Binding a greasy and charged helical site: nanobody swaps against a sulfur-transfer protein

The target is the tRNA 2-thiouridine synthesizing protein E of Paucidesulfovibrio, or perhaps one domain of it. Its site poses a mixed problem. Exposed aromatic and aliphatic side chains want to be covered by nonpolar surface, yet acidic residues and a few lysines sit among them, and any charge left buried without a partner is costly. A good binder must cover the grease and answer the charges with the same few loops. Here the binder is a nanobody, which meets the target through three loops, CDR1, CDR2 and CDR3. Every structure and every effect on binding described below was computed by a model that predicts structures and judges their interfaces; nothing was measured.

Target sequence: MATVEFNGKSFEVDEDGFLQSFDGWNPDWVEYVKEQEGIAEITDDHQKVIEFLQDYYKKNGIAPMVRILSKVTGFKLKQIYELFPSGPGKGACKMAGLPKPTGCV
Starting nanobody: EVQLVESGGGLVQAGGSLGLSCSASGLKFGSFPMGWYRQAPGKQREFVARILYSGYTEYADTVKGRFTISRDNAKNTVYLQMNSLKPEDTAVYYCSSEYGPSREYWGQGTLVTVSS

In silico complex, binder last:
């Protein structure tokens, strides 16, 4: 267990850098992960993925499968990797503040 | 910090229309549905309408067909167009935003009074 400090906010993370709990998320977490991933800017397409992941997790208590993410957002897996270099799990789900999932990878 | 400011409340006769707006500041990334709740005197606050950044909307059954929610993402502003107003729509209307998993932000409220 570790603590990340960014923009005056504290985040508790696991060994792989995921938030320990979704409840610890705030928008500065997005900026932190953006910098870790080397993403130049968060676009409307990034935002649509983040919103879907958070909304799905709030309703279901688990991350969506990659196939479900792709179907609902319309982004194929290749496009998800273009948006999130570390992919749907280590990139997108992490940025959305989801705990380390077994289903998004 | 997130701040929500409502405007547009007032007195209107039954059958009339009224438009509310809510300007948000401090919102960045993530899931931030915006919406409207209302509270009549002596009653619990109740859901009215909700709209996601993507444009997806939800309405309470009591307002479907009469109220329309919309948003302008460039202005961080949400709108509630209220038509065919009834005296039972009289309430303080609160703008709300859900931000991430559990953060909720509320405006100060704007009074809507519908007279017969």
């Amino acid at each position: 267990m570790a603590t990340v400090e960014f923009n005056g906010k504290s985040f508790e993370v696991d060994e792989d850098g995921f938030l320990q709990s979704f409840d610890g998320w705030n928008p500065d977490w997005v900026e932190y992960v953006k910098e870790q991933e080397g993403i130049a800017e968060i676009t409307d397409d990034h935002q649509k993925v983040i919103e879907f992941l958070q909304d799905y997790y709030k309703k279901n208590g688990i991350a969506p499968m990659v196939r479900i993410l792709s179907k609902v957002t319309g982004f194929k897996l290749k496009q998800i990797y273009e948006l999130f270099p570390s992919g749907p799990g280590k990139g997108a789900c992490k940025m959305a503040g989801l705990p380390k999932p077994t289903g998004c990878v | 910090e997130v701040q929500l400011v409502e405007s547009g409340g007032g007195l209107v006769q039954a059958g009339g229309s009224l438009g509310l707006s809510c300007s948000a500041s401090g919102l960045k990334f993530g899931s931030f549905p915006m919406g409207w709740y209302r509270q009549a005197p002596g009653k619990q606050r109740e859901f009215v309408a909700r709209i996601l950044y993507s444009g997806y909307t939800e309405y309470a059954d009591t307002v479907k067909g009469r109220f329309t929610i919309s948003r302008d993402n460039a202005k961080n502003t949400v709108y509630l167009q209220m038509n065919s107003l009834k005296p039972e729509d009289t309430a303080v209307y609160y703008c709300s935003s859900e931000y991430g998993p559990s953060r909720e932000y509320w405006g100060q409220g704007t009074l809507v009074t519908v007279s017969s």

Residues are numbered sequentially along each chain. Each step swaps residues in the running best, which changes only when a step improves on it.

1. Q: In CDR2, the binder's Tyr53 hydrogen-bonds to the target's Asp44, lies against Gln47 and makes a backbone hydrogen bond to Glu51. In CDR3, Tyr99 covers the target's Pro27. Tell me what Tyr53 to Leu with Tyr99 to Asp does to affinity for the target.
A: It is predicted to lower it, so the starting design stays the running best. Neither new residue settles into a dependable position. A likely reason is that both swaps give up an aromatic ring, but the pair cannot say which loss matters more.

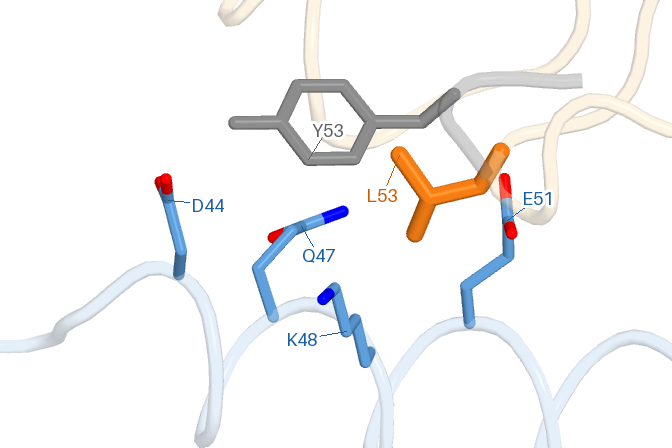
Close-up of Tyr53 to Leu, laid onto the earlier design's pose, with the old side chain gray, the new one orange and the target's Asp44, Gln47, Lys48 and Glu51 blue. Throughout, dashed lines are the polar contacts of just the one model drawn; only those that persist from model to model count as bonds in the text.

2. Q: Phe29 in the binder's CDR1 rests on the target's Val30 and Ile42. I'd be much obliged if you could tell me whether Phe29 to Tyr improves the affinity of this binder for the target.
A: Yes, affinity is predicted to improve, and Tyr29 joins the running best. The new ring still covers Val30 and Ile42, reaches Pro27 and Glu31 as well, and hydrogen-bonds to Glu31. The binder's Ser54 also gains a hydrogen bond to the target's Glu51. Probably the added hydroxyl satisfies a charged neighbor while the ring keeps its nonpolar cover.

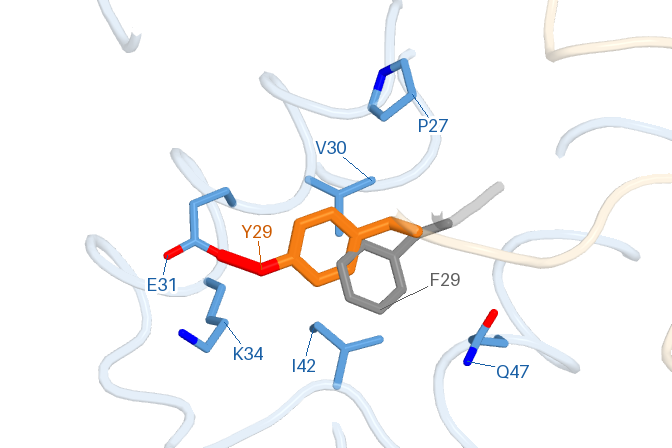
Close-up of Phe29 to Tyr with the target's Pro27, Val30, Glu31, Lys34, Ile42 and Gln47.

3. Q: Pro33 in CDR1 has no steady contact with the target, while Pro101 in CDR3 nestles against the target's Phe22, Asp23 and Trp25. Would the variant with Pro33 to Asn and Pro101 to Tyr outcompete the running best for the target?
A: No, it would plausibly lose, and by a wide margin. The model finds no reliable placement for either new residue. Tyrosine is far bulkier than proline and may not fit the same space, though the swap at 33 could share the blame.

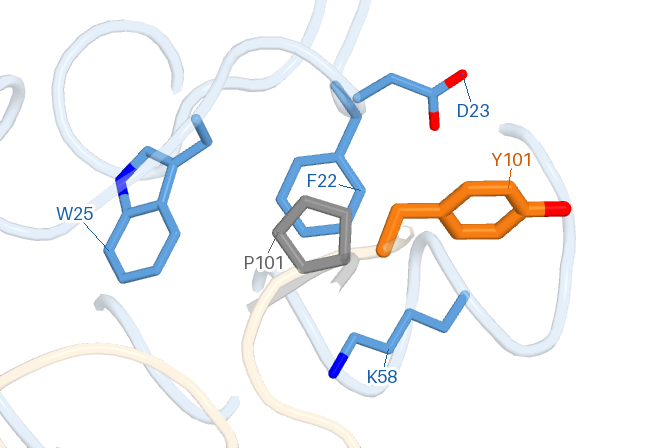
Close-up of Pro101 to Tyr with the target's Phe22, Asp23, Trp25 and Lys58.

4. Q: Gly100 in CDR3 has no side chain to offer, but its backbone hydrogen-bonds to the target's Lys58. Tell me what Gly100 to Leu does to affinity for the target.
A: It is expected to lower it, and glycine stays. The backbone bond to Lys58 disappears, and Leu100 makes only slight contact with Trp25. The likely reason is that the leucine finds too little nonpolar surface here to repay the lost bond.

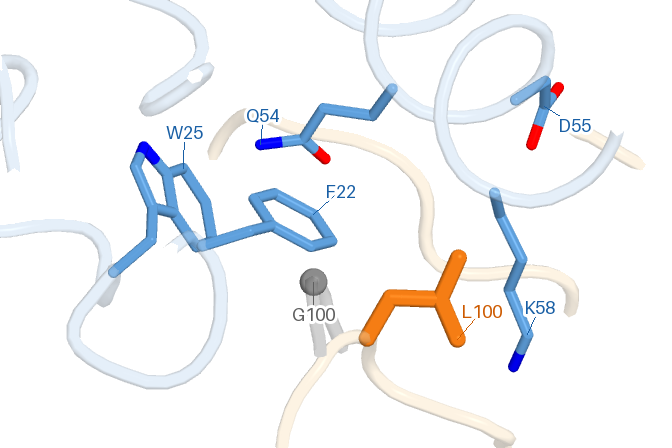
Close-up of Gly100 to Leu with the target's Phe22, Trp25, Gln54, Asp55 and Lys58.

5. Q: Pro101 still sits on the target's Phe22, Asp23 and Trp25. I'd be much obliged if you could tell me whether Pro101 to Lys improves the affinity of this binder for the target.
A: No, affinity is predicted to drop, and proline is kept. Lys101 has no trustworthy position, so no salt bridge to nearby Asp23 can be claimed. Presumably a long charged chain is a poor replacement for a compact nonpolar one beside two aromatic residues.

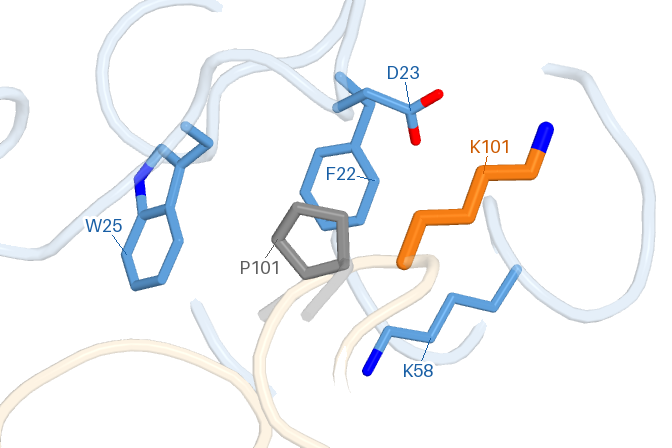
Close-up of Pro101 to Lys with the target's Phe22, Asp23, Trp25 and Lys58.

6. Q: Glu98 in CDR3 forms a salt bridge with the target's Lys58. Would the Glu98 to Ser variant outcompete the running best for the target?
A: Plausibly not; the model has them evenly matched, and the running best is unchanged. Ser98 only grazes Lys58, so the salt bridge is gone at little predicted cost. Perhaps that pairing, like many at a protein surface, gains little over the water it displaces.

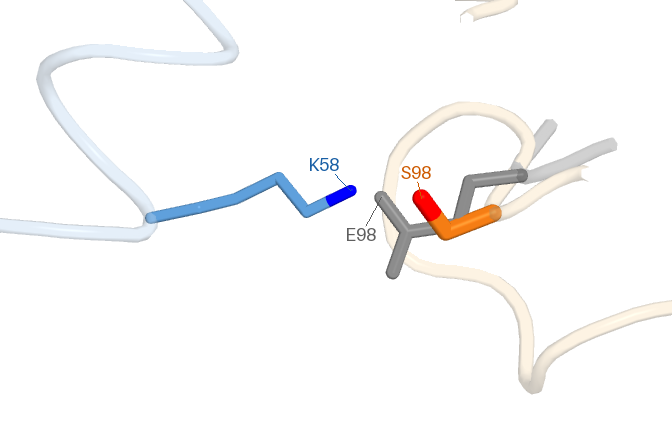
Close-up of Glu98 to Ser with the target's Lys58.

7. Q: Pro101 is swapped again, from the same perch on the target's Phe22, Asp23 and Trp25. Tell me what Pro101 to Asp does to affinity for the target.
A: It is predicted to lower it greatly, so proline remains. Asp101 is not placed with any confidence. The new residue is small but charged, and it would bring a negative charge near the target's Asp23, which likely adds repulsion to the loss of nonpolar cover.

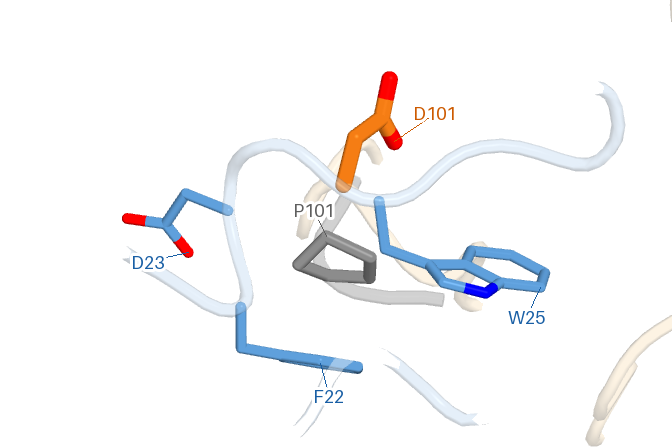
Close-up of Pro101 to Asp with the target's Phe22, Asp23 and Trp25.

8. Q: Tyr29 covers the target's Pro27, Val30, Glu31 and Ile42 and hydrogen-bonds to Glu31. Tyr53 lies along Asp44 and Gln47, hydrogen-bonds to Asp44 and makes a backbone bond to Glu51. I'd be much obliged if you could tell me whether Tyr29 to Met with Tyr53 to His improves the affinity of this binder for the target.
A: No, affinity is predicted to drop sharply, and both tyrosines stay. Neither replacement holds a clear position. Each is smaller than tyrosine and lacks its hydroxyl, which may be why, but the two effects cannot be separated.

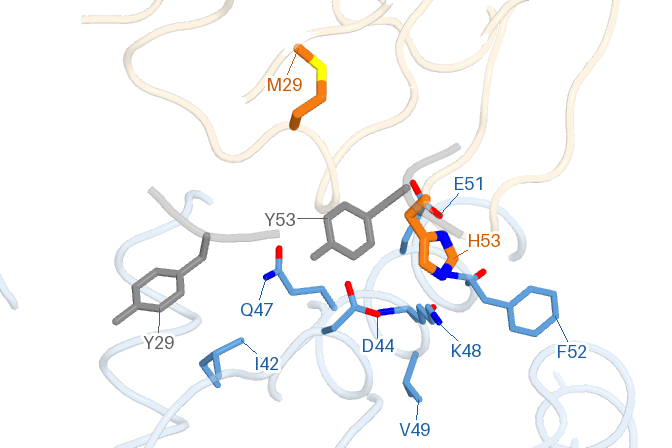
Close-up of Tyr53 to His and Tyr29 to Met, laid onto the earlier design's pose, with the target's Ile42, Asp44, Gln47, Lys48, Val49, Glu51 and Phe52.

9. Q: Three swaps come together: Tyr29 to Ala, removing the ring over the target's Pro27, Val30, Glu31 and Ile42; Arg50 to Glu in CDR2, where the arginine now has no steady target contact; and Gly100 to Asn, where the glycine backbone bonds to Lys58. Would this variant outcompete the running best for the target?
A: No, plausibly it would lose heavily, and none of the three is kept. All three new residues lack a dependable pose. Alanine is too small to replace the tyrosine's cover, a likely contributor, but the others may add to the damage.

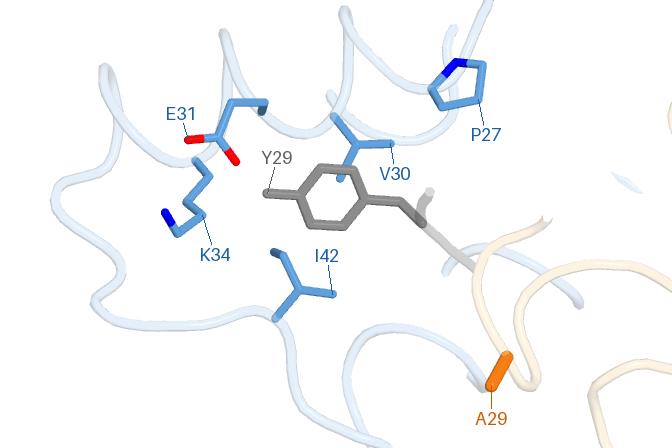
Close-up of Tyr29 to Ala, laid onto the earlier design's pose, with the target's Pro27, Val30, Glu31, Lys34 and Ile42.

10. Q: Ser31 in CDR1 lightly touches the target's Glu51, and Tyr56 in CDR2 lightly touches Val72. Tell me what Ser31 to Arg with Tyr56 to Phe does to affinity for the target.
A: It is predicted to lower it by a large amount, and the running best stands. Neither new residue is placed reliably, and the slight contacts lost do not explain so large a fall. Arginine's bulk in place of a small serine is one possible cause.

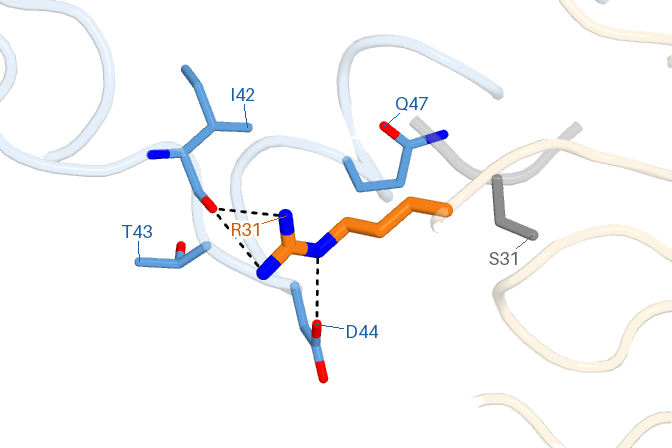
Close-up of Ser31 to Arg with the target's Ile42, Thr43, Asp44 and Gln47.

11. Q: Phe32 in CDR1 and Arg50 in CDR2 both lack steady contact with the target. I'd be much obliged if you could tell me whether Phe32 to Leu with Arg50 to Gly improves the affinity of this binder for the target.
A: No, affinity is expected to drop by a wide margin, and both original residues stay. The swapped residues have no clear placement, and the contacts offer no explanation. Perhaps one or both of the originals help hold the binder's own loops in shape.

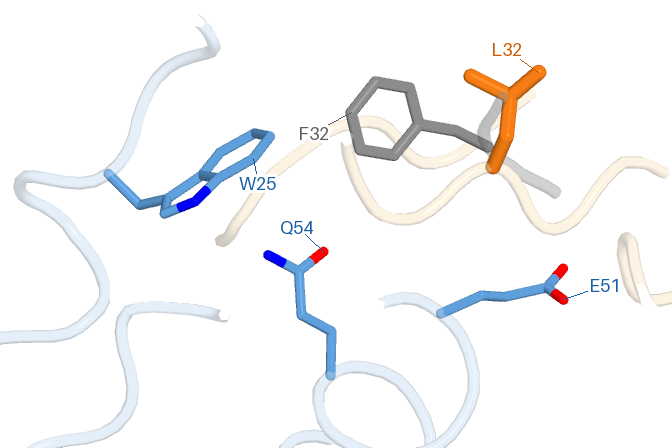
Close-up of Phe32 to Leu with the target's Trp25, Glu51 and Gln54.

12. Q: Tyr99 in CDR3 lies on the target's Pro27. Would the Tyr99 to Phe variant outcompete the running best for the target?
A: Plausibly not; they look evenly matched in the model, so tyrosine is retained. Phe99 covers Pro27 and adds Trp25, while the backbone of the binder's Tyr29 gains a hydrogen bond to Gln47. The ring probably does most of the work at 99, since losing the hydroxyl costs nothing visible.

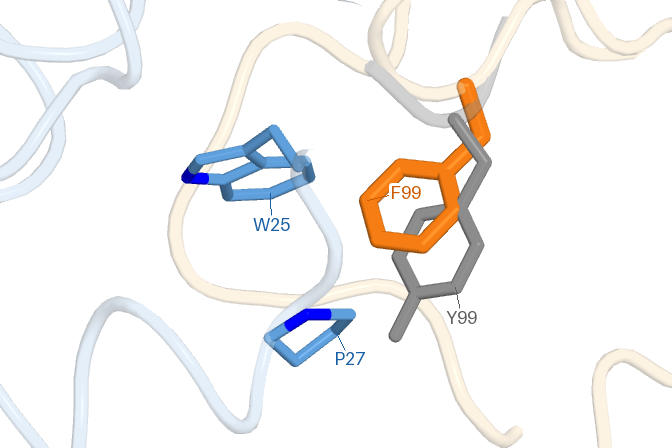
Close-up of Tyr99 to Phe with the target's Trp25 and Pro27.

13. Q: Tyr29 is swapped alone, from its place over the target's Pro27, Val30, Glu31 and Ile42 with a hydrogen bond to Glu31. Tell me what Tyr29 to Val does to affinity for the target.
A: It is predicted to lower it greatly, and tyrosine stays. Val29 finds no settled position. Valine is nonpolar but small, so it likely cannot cover the same area, and it has no hydroxyl for Glu31.

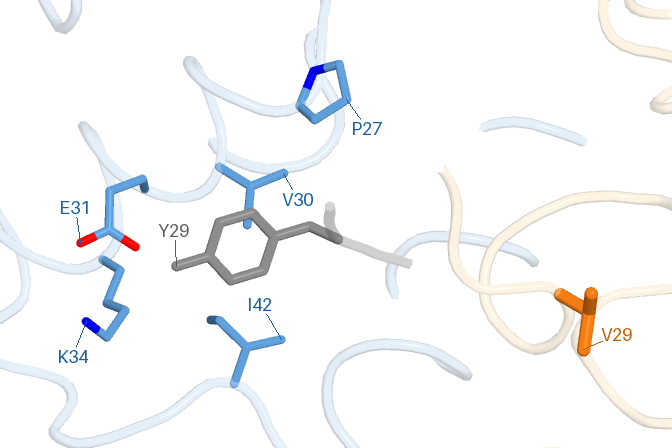
Close-up of Tyr29 to Val, laid onto the earlier design's pose, with the target's Pro27, Val30, Glu31, Lys34 and Ile42.

14. Q: Lys28 in CDR1 just brushes the target's Pro27. Tyr53 hydrogen-bonds to Asp44, lies along Asp44 and Gln47, and bonds to Glu51 through its backbone. I'd be much obliged if you could tell me whether Lys28 to Arg with Tyr53 to Phe improves the affinity of this binder for the target.
A: Yes, affinity is predicted to improve, and both swaps enter the running best. Arg28 forms a salt bridge with Glu31. Phe53 gives up the bond to Asp44 but keeps its backbone bond and extends its cover to Lys48, while Pro101 loses its contact with Trp25. The new charge pairing may help, but the pair does not show which swap matters.

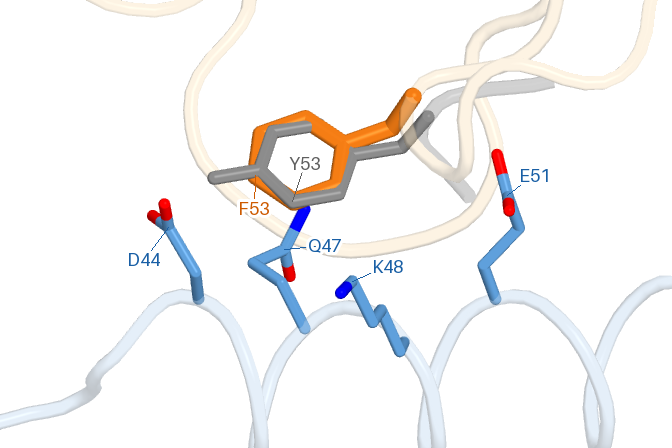
Close-up of Tyr53 to Phe with the target's Asp44, Gln47, Lys48 and Glu51.

15. Q: Three CDR3 swaps arrive together: Tyr99 to Gln, where the tyrosine covers the target's Trp25 and Pro27; Gly100 to Leu, where the glycine backbone bonds to Lys58; and Arg103 to Ala, where the arginine has no steady target contact. Would this variant outcompete the running best for the target?
A: Yes, plausibly it would, by a large predicted margin, and all three are carried forward. Gln99 merely skims Trp25 and Pro27, and Ala103 touches nothing steadily. Leu100, however, now lies against Phe22, Gln54 and Lys58, nonpolar cover it lacked when tried alone in step 4. That may explain part of the gain, but the three swaps are not separated.

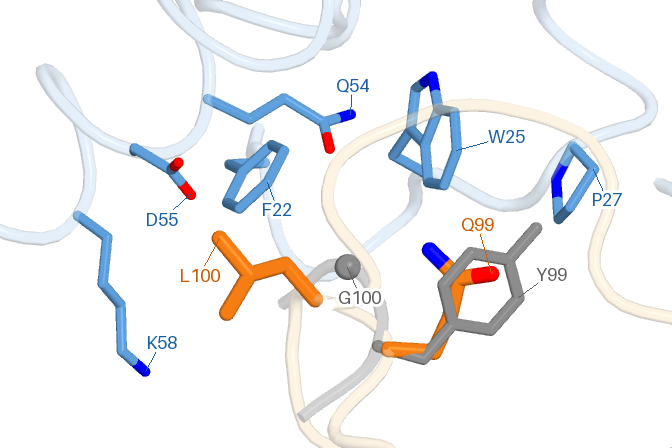
Close-up of Gly100 to Leu and Tyr99 to Gln with the target's Phe22, Trp25, Pro27, Gln54, Asp55 and Lys58.

16. Q: Leu52 in CDR2 rests on the target's Glu51. Tell me what Leu52 to Lys does to affinity for the target.
A: It is predicted to raise it, and Lys52 joins the running best. The lysine still lies against Glu51 and adds a salt bridge with Asp55. A positive charge probably suits this acidic spot better than a purely greasy side chain.

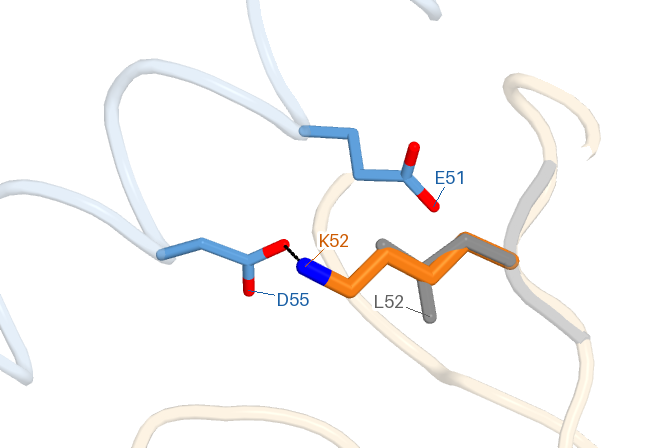
Close-up of Leu52 to Lys with the target's Glu51 and Asp55.

17. Q: Arg28 pairs with the target's Glu31, Ser54 bonds to Glu51 through both backbone and side chain, and Leu100 covers Phe22, Gln54 and Lys58. I'd be much obliged if you could tell me whether Arg28 to Met, Ser54 to Leu and Leu100 to Gln together improve the affinity of this binder for the target.
A: No, affinity is predicted to drop steeply, and all three originals stay. No replacement is placed with confidence. The set removes a charge and a hydroxyl that face acids, and nonpolar cover over Phe22, any of which might be responsible.

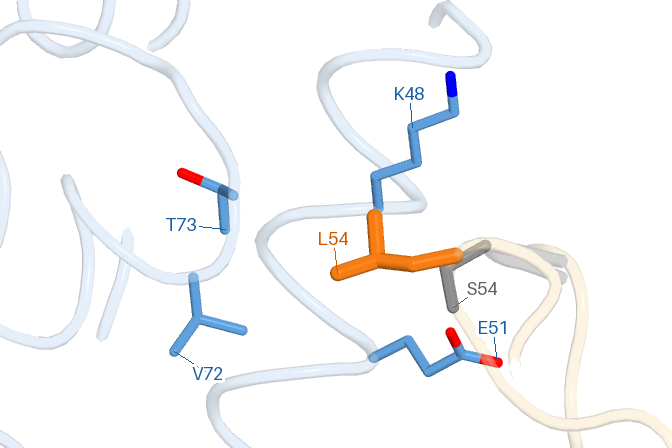
Close-up of Ser54 to Leu, laid onto the earlier design's pose, with the target's Lys48, Glu51, Val72 and Thr73.

18. Q: Pro101 again covers the target's Phe22, Asp23 and Trp25. Would the Pro101 to Gln variant outcompete the running best for the target?
A: No, plausibly it would lose by a wide margin, and proline stays. Gln101 keeps only Asp23, and Arg28's new contact with Pro27 does not make up for it. The loss of nonpolar cover over the two aromatic residues is the likely reason.

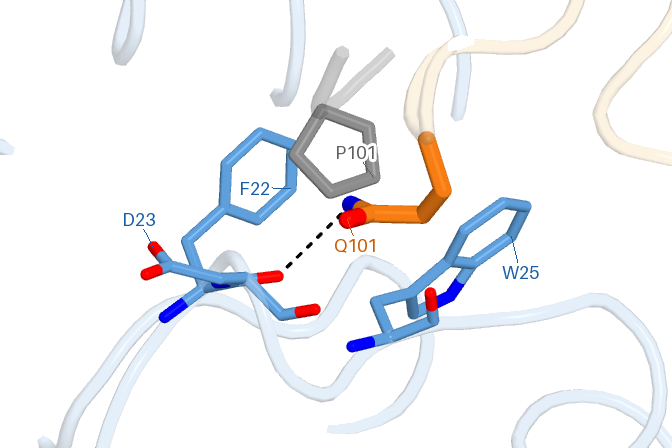
Close-up of Pro101 to Gln with the target's Phe22, Asp23 and Trp25.

19. Q: Arg28 pairs with the target's Glu31, Gln99 lightly touches Trp25 and Pro27, and Leu100 covers Phe22, Gln54 and Lys58. Tell me what Arg28 to Lys, Gln99 to Tyr and Leu100 to Gly together do to affinity for the target.
A: They are predicted to lower it greatly, and the running best is unchanged. Lys28 keeps the salt bridge, Tyr99 regains fuller contact with Trp25 and Pro27, and Gly100 recovers its backbone bond to Lys58. What disappears is Leu100's nonpolar cover, a plausible cause, though the swaps were not tested apart.

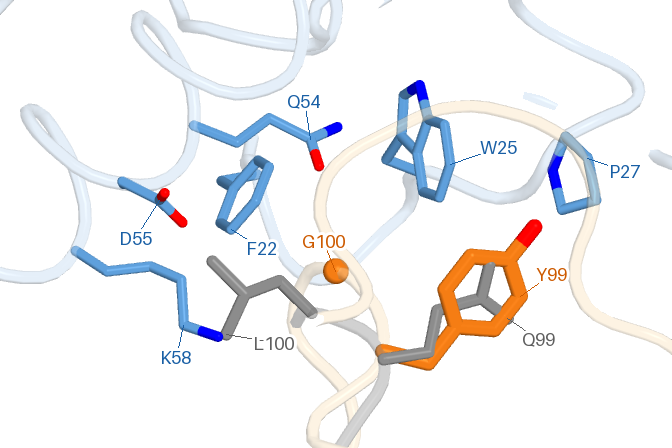
Close-up of Leu100 to Gly and Gln99 to Tyr with the target's Phe22, Trp25, Pro27, Gln54, Asp55 and Lys58.

The overall best is the design from step 16, predicted to bind far better than the start. It carries Arg28, Tyr29, Lys52, Phe53, Gln99, Leu100 and Ala103.

Final nanobody: EVQLVESGGGLVQAGGSLGLSCSASGLRYGSFPMGWYRQAPGKQREFVARIKFSGYTEYADTVKGRFTISRDNAKNTVYLQMNSLKPEDTAVYYCSSEQLPSAEYWGQGTLVTVSS

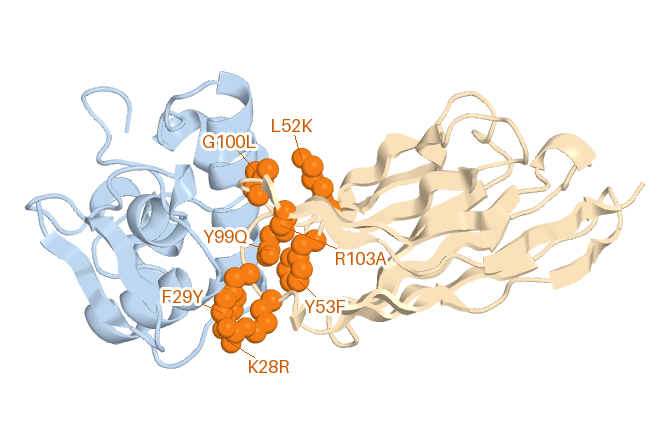
The whole final complex, with the target pale blue, the binder pale orange and the side chains that differ from the start shown as orange spheres.

What does this target want from a binder? The predictions favor a large aromatic residue with a hydroxyl at binder position 29, over the target's Pro27, Val30, Ile42 and Glu31. Tyrosine beats phenylalanine there, and valine alone fails badly. At 101 they favor proline against Phe22, Asp23 and Trp25. Lysine, aspartate and glutamine each do worse alone, so polar or charged side chains are best avoided there.

Acidic target residues reward positive charge in the right place. Lysine at 52, beside Glu51 and Asp55, is a clear predicted gain by itself. Arginine at 28 pairs with Glu31, but it arrived with Phe53, so its own share is unknown. Phenylalanine at 53 suits the surface of Asp44, Gln47 and Lys48, while leucine and histidine appeared only in losing combinations. Serines at 31 and 54 make hydrogen bonds in the final model and are sensibly kept, though their replacements were never tested alone.

Position 100 depends on context. Leucine loses to glycine in the early design, yet belongs to the later set that gains most, where it covers Phe22. Position 99 tolerates phenylalanine in place of tyrosine, and glutamine within that same set. The salt bridge from Glu98 to Lys58 seems dispensable. Charge pairing is therefore worth adding where it comes with good packing, but not worth buying at the expense of nonpolar cover over Phe22 and Trp25.